The target is a bacterial DNA-binding protein of the MmcQ/YjbR family.

Target sequence: MTLLQDVLDHARRLPGVREDFPFDFETLTLKVGGKIFLLTSLRADPVRLNLKCDPERALELRARYPDHVLPGYHMNKRHWNTLVLDGTLPRALVEELIDHSYARVLAGLPRRVRAALARGVEEGEAE

Starting antibody Fv, numbered sequentially along its heavy (H:) and light (L:) chains: VH: EVQLVQSGAEVKKPGSSVKVSCKASGGSFSNHIISWVRQAPGQGLEWMGGIMPAFDFINYAQKFQGRVTITADESTSTAYMELSSLRSEDTAVYYCAREDGFFDPELASWGQGTLVTVSS VL: NFMLTQPHSVSESPGKTVTISCTRSSGSSRGNYFYWYQQRPGSAPTTVIYRNNERPSGVPDRFSGSIDSSSNSASLTISGLKTEDEADYYCQSSDDVLIPVVFGGGTKLTVL

All structures and binding outcomes described here are computed predictions, not measurements.

The first variant carries the swap H:Phe55Trp in CDR-H2, where the phenylalanine rests against Phe23, Ile36, Leu39, Met75 and Trp80 of the target (target residues take no prefix). It is predicted to bind far worse than the starting design and is dropped. Tryptophan retains only the contacts with Phe23 and Ile36, and the backbone of H:Phe102 loses its hydrogen bond to His74. The indole is probably too bulky to settle into this hydrophobic patch.

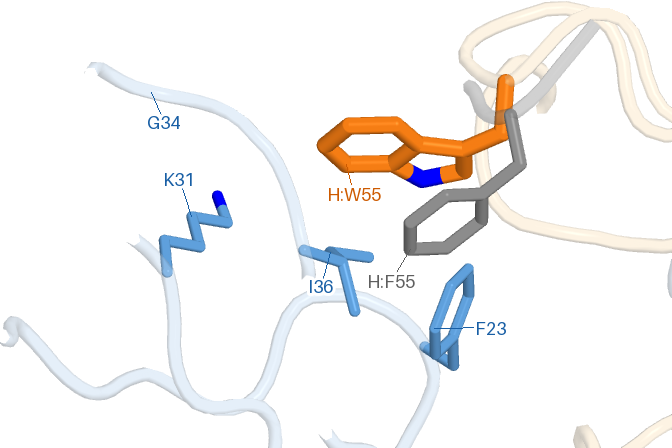
H:Phe55Trp, with the old binder overlaid on the new pose, showing the old side chain in gray, the new one in orange, and target Phe23, Lys31, Gly34 and Ile36 in blue. These views use one predicted model apiece and draw its polar contacts as dashes; the description keeps to bonds found in a majority of the models.

H:Asn31Lys replaces a CDR-H1 asparagine that hydrogen-bonds to the backbone of Pro22 and lies against Phe23. The swap is expected to weaken binding greatly and is discarded. The complex cannot be modeled reliably, so no contacts explain the loss, although a long, charged side chain may be poorly suited to these nonpolar neighbors.

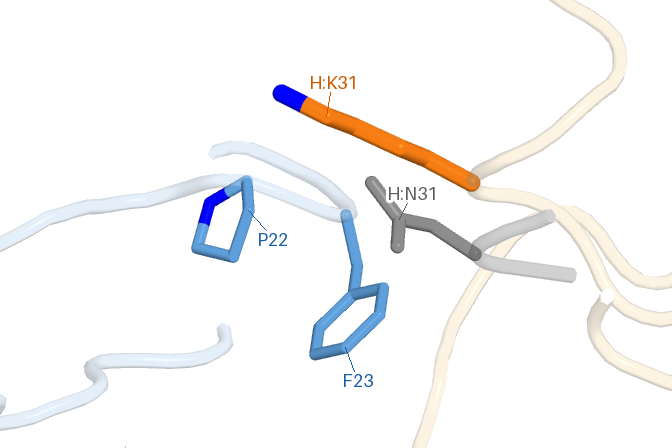
H:Asn31Lys beside target Pro22 and Phe23.

H:Asn31Ile exchanges the same asparagine for a branched hydrocarbon side chain that cannot hydrogen-bond to Pro22. Predicted binding holds steady, and the asparagine stays. Isoleucine makes nonpolar contact with Pro22 and Phe23, while the backbone of L:Arg30 loses its hydrogen bond to Arg48. Hydrophobic packing seems able to stand in for the polar contact at H:31.

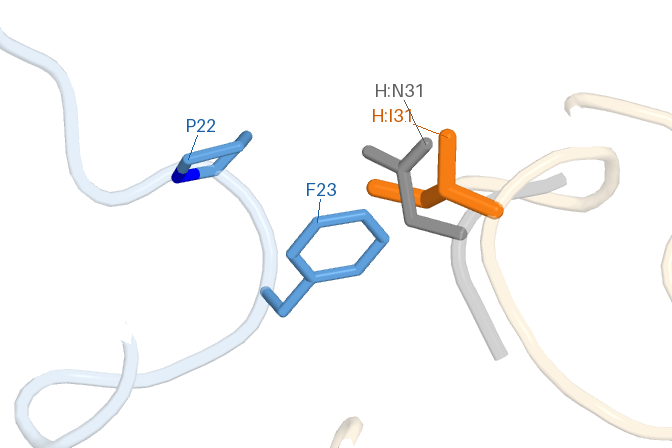
H:Asn31Ile beside target Pro22 and Phe23.

In CDR-H3, H:Phe103Asp replaces a ring surrounded by Thr27, Leu39, Thr40, Ser41, Arg48, Asn50 and Tyr73. The variant's computed affinity decreases sharply, and it is rejected. No trustworthy pose emerges. Aspartate presumably covers little of this stretch of strands, and burying its charge would be costly.

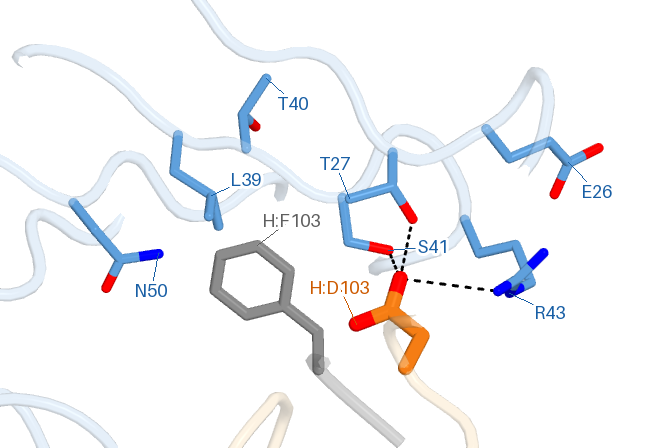
H:Phe103Asp among target Glu26, Thr27, Leu39, Thr40, Ser41, Arg43 and Asn50.

H:Phe103Met puts a flexible, nonpolar side chain in place of the same ring on the target's strands. The binder's modeled hold on the target is much weaker, so the starting design remains the best so far. The pose is again uncertain. Taken with the aspartate result, this suggests that hydrophobicity alone is insufficient and that the site favors a broad, rigid ring.

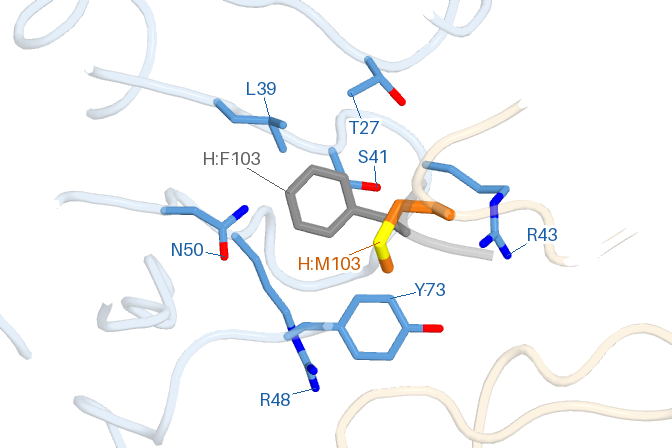
H:Phe103Met among target Thr27, Leu39, Ser41, Arg43, Arg48, Asn50 and Tyr73.

H:Phe55Leu shrinks the CDR-H2 residue that meets Phe23, Ile36, Leu39, Met75 and Trp80. The variant shows neither gain nor loss in predicted binding and is not adopted. Leucine reaches only Phe23 and Met75, which apparently suffices. The patch seems to tolerate a smaller hydrophobic residue much better than a larger one.

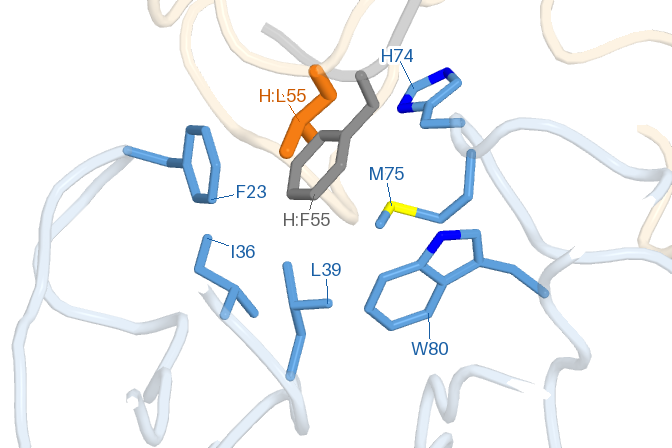
H:Phe55Leu with target Phe23, Ile36, Leu39, His74, Met75 and Trp80.

H:Gly101Arg adds a long, basic side chain in CDR-H3, where glycine only grazes Asp24. The swap is expected to strengthen binding, and this variant becomes the best design so far, on which subsequent swaps are made. Arginine extends along Asp24, Phe25 and Glu26 and forms a salt bridge with Glu26. The gain probably comes from covering this acidic loop with a complementary charge.

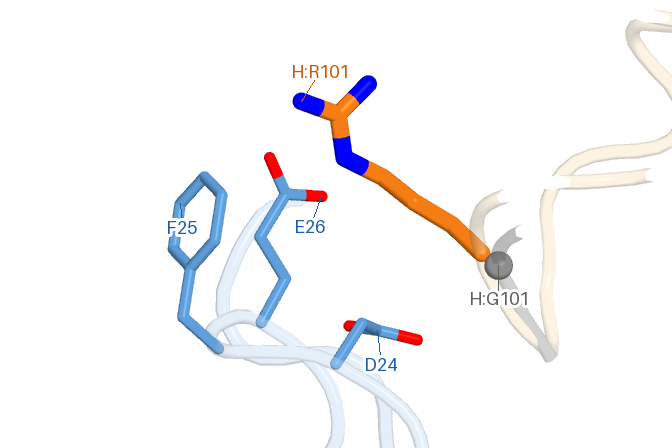
H:Gly101Arg alongside target Asp24, Phe25 and Glu26.

H:Pro105Gly removes a CDR-H3 proline that makes only marginal contact with Tyr73. Predicted binding worsens, and the proline is retained. Glycine has no consistent contact with the target. So small a change in contact hardly explains the result; proline may instead stiffen the loop that presents H:Phe102 and H:Phe103.

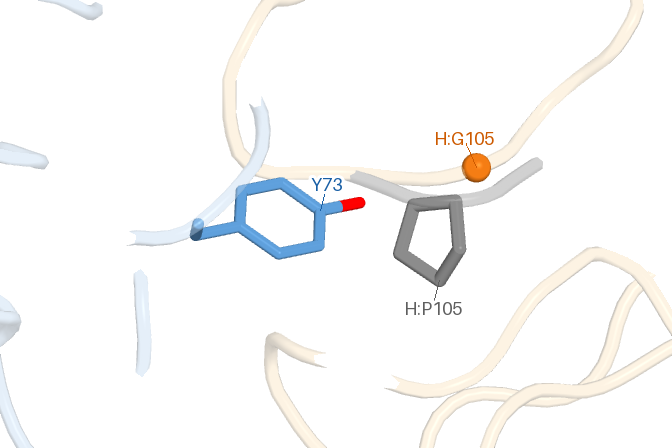
H:Pro105Gly near target Tyr73.

L:Glu54Gln neutralizes a CDR-L2 glutamate that forms a salt bridge with Arg43 in the starting design but only brushes it in the best design so far. Computed affinity is maintained, and the swap is not carried forward. Glutamine finds no lasting partner. Elsewhere, L:Arg30 gains contact with Val84, H:Arg101 loses Phe25, and L:Arg51 no longer sits close to the like-charged Arg43. The charge at L:54 appears dispensable.

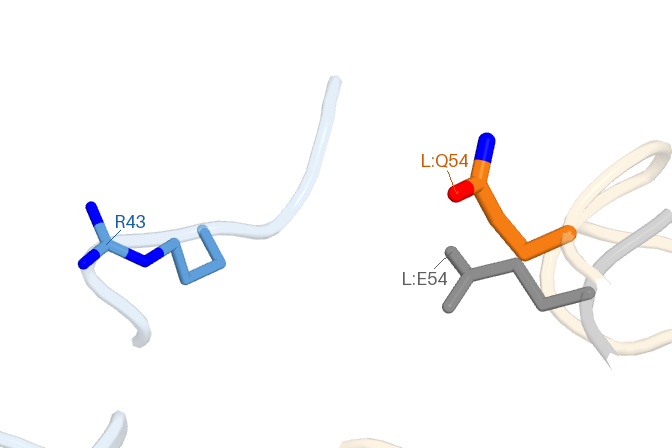
L:Glu54Gln near target Arg43.

L:Ile99Asp introduces an acid in CDR-L3, where isoleucine does not consistently reach the target. The binder's predicted hold is essentially unchanged, and isoleucine stays. Aspartate touches Tyr73, hydrogen-bonds to the His74 backbone and forms a salt bridge with Lys77. H:Phe55 also gains contact with Trp80, while H:Arg101 loses Phe25 and L:Val97 loses Leu70. These losses, or the cost of stripping water from the carboxylate, may offset the new interactions.

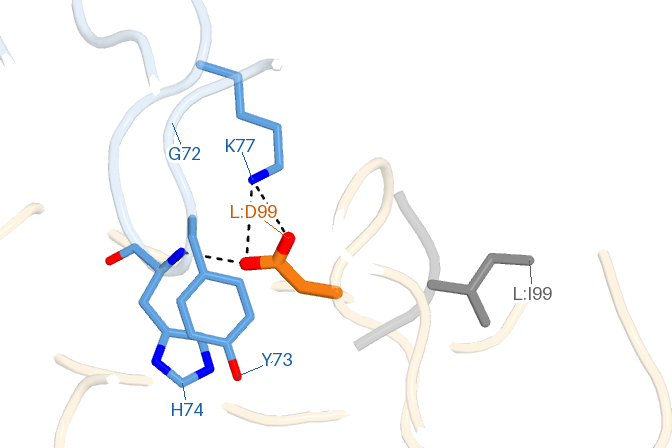
L:Ile99Asp with target Gly72, Tyr73, His74 and Lys77.

H:Phe57Leu replaces a CDR-H2 ring that leans on His74 and Met75. The variant is predicted to bind about as well as the best design so far and is set aside. Leucine keeps those neighbors and adds Asn76, while H:Arg101 loses Phe25 and the H:Phe102 backbone loses its hydrogen bond to His74. Nonpolar contact seems sufficient at H:57, with no need for an aromatic ring.

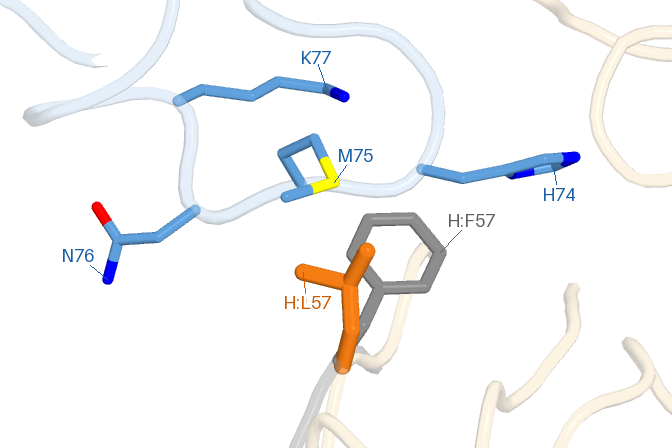
H:Phe57Leu with target His74, Met75, Asn76 and Lys77.

H:Arg101Lys changes the basic residue that lies along Asp24, Phe25 and Glu26 and pairs with the glutamate. The swap is expected to leave binding much the same, and arginine is kept. Lysine gives up Phe25 but preserves the Asp24 and Glu26 contacts, including the salt bridge. Positive charge with sufficient reach therefore probably matters more than the guanidinium group itself.

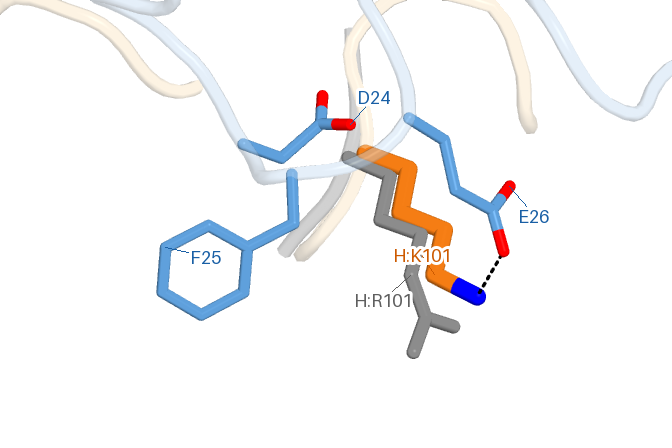
H:Arg101Lys alongside target Asp24, Phe25 and Glu26.

L:Arg51Ala truncates a CDR-L2 arginine that forms a salt bridge with Glu26 but also lies near the positive charge of Arg43. Modeled binding worsens, and the swap is rejected. Alanine has no stable target contact, and H:Phe103 loses contact with Arg48. The attraction to Glu26 likely outweighs any repulsion from Arg43.

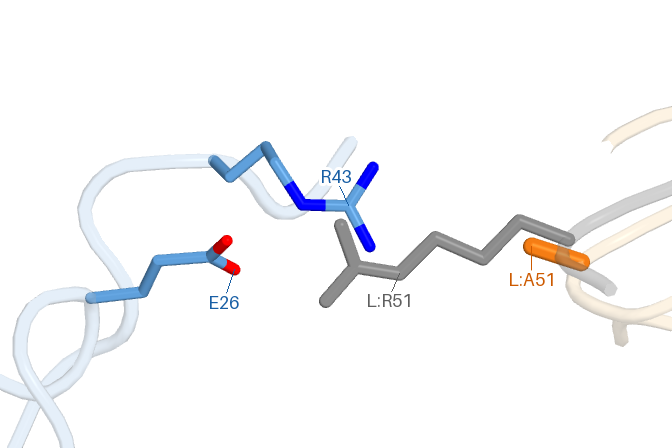
L:Arg51Ala near target Glu26 and Arg43.

L:Asp96Gln removes the charge from a CDR-L3 residue that forms a salt bridge with Arg48 and touches Leu70. Predicted affinity is maintained, and the aspartate remains. Glutamine rests against Arg48 without an ion pair, the backbones of L:Gly31 and target Asp45 form a hydrogen bond, and H:Phe103 loses contact with Arg48. Either this salt bridge contributes little or the new hydrogen bond may compensate for it.

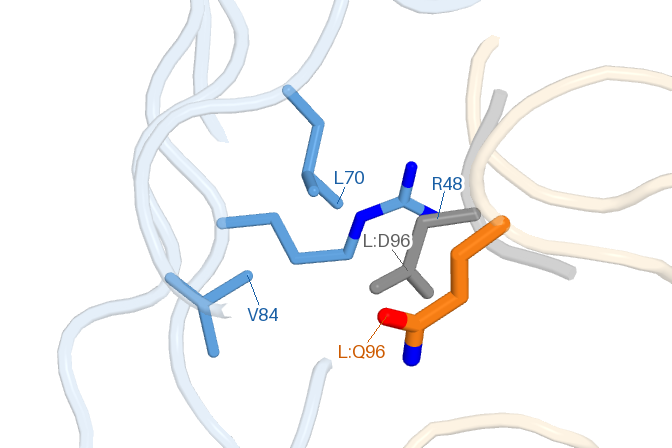
L:Asp96Gln with target Arg48, Leu70 and Val84.

H:Ile33Ala shortens a CDR-H1 side chain that sits against His74. The binder's predicted hold on the target is stronger, and the swap is kept. Alanine scarcely reaches His74, so its own contacts do not explain the gain. Removing bulk may let the histidine settle more comfortably among H:Met52, H:Glu99 and H:Phe102.

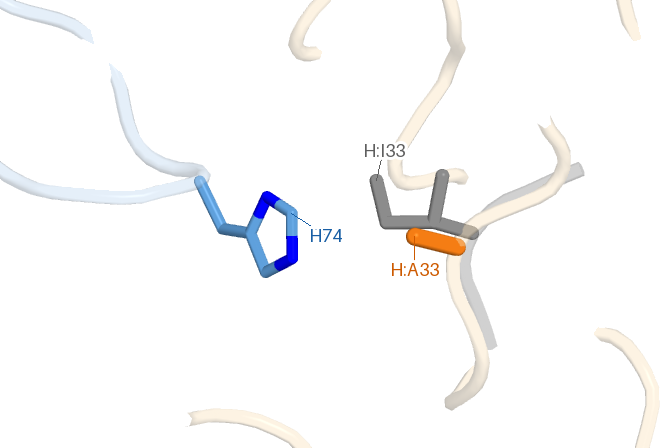
H:Ile33Ala beside target His74.

The best design overall combines H:Gly101Arg with H:Ile33Ala. It is predicted to bind far better than the starting design, and its interface is modeled with confidence.

Final sequence: VH: EVQLVQSGAEVKKPGSSVKVSCKASGGSFSNHAISWVRQAPGQGLEWMGGIMPAFDFINYAQKFQGRVTITADESTSTAYMELSSLRSEDTAVYYCAREDRFFDPELASWGQGTLVTVSS VL: NFMLTQPHSVSESPGKTVTISCTRSSGSSRGNYFYWYQQRPGSAPTTVIYRNNERPSGVPDRFSGSIDSSSNSASLTISGLKTEDEADYYCQSSDDVLIPVVFGGGTKLTVL

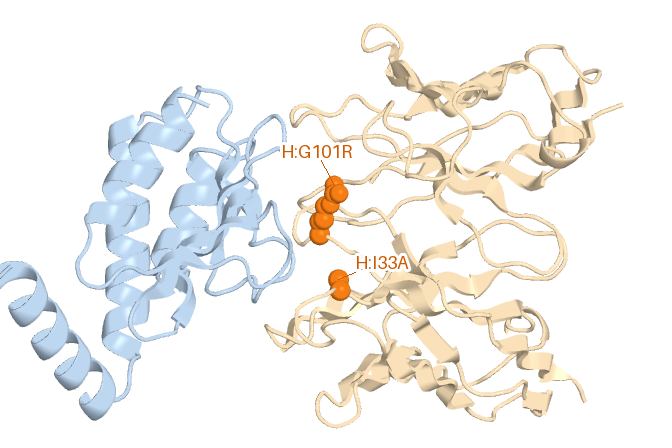
The whole final complex, with the target in pale blue, the binder in pale orange, and the changed side chains H:Ala33 and H:Arg101 as orange spheres.

The predictions favor an interface built around the aromatic residues of CDR-H3. H:Phe103 covers the target's strands around Leu39, and neither aspartate nor methionine substitutes for it. H:Phe102, which is not varied here, lies among Phe23, Thr27, Leu39, His74 and Met75. CDR-H2 adds nonpolar contact through H:55 and H:57, either of which accepts phenylalanine or leucine. Beside His74, which hydrogen-bonds to H:Glu99, the small alanine is preferred to isoleucine at H:33, while H:31 accepts asparagine or isoleucine.

Around this core, the predictions favor positive charge directed at Glu26, from arginine or lysine at H:101 and arginine at L:51. Acidic residues at L:54, L:96 and L:99 make little net difference when changed singly, so a modeled salt bridge does not by itself imply a gain. Besides loss of the H:103 ring, the changes to avoid are tryptophan at H:55, lysine at H:31, glycine in place of H:Pro105 and truncation of L:Arg51.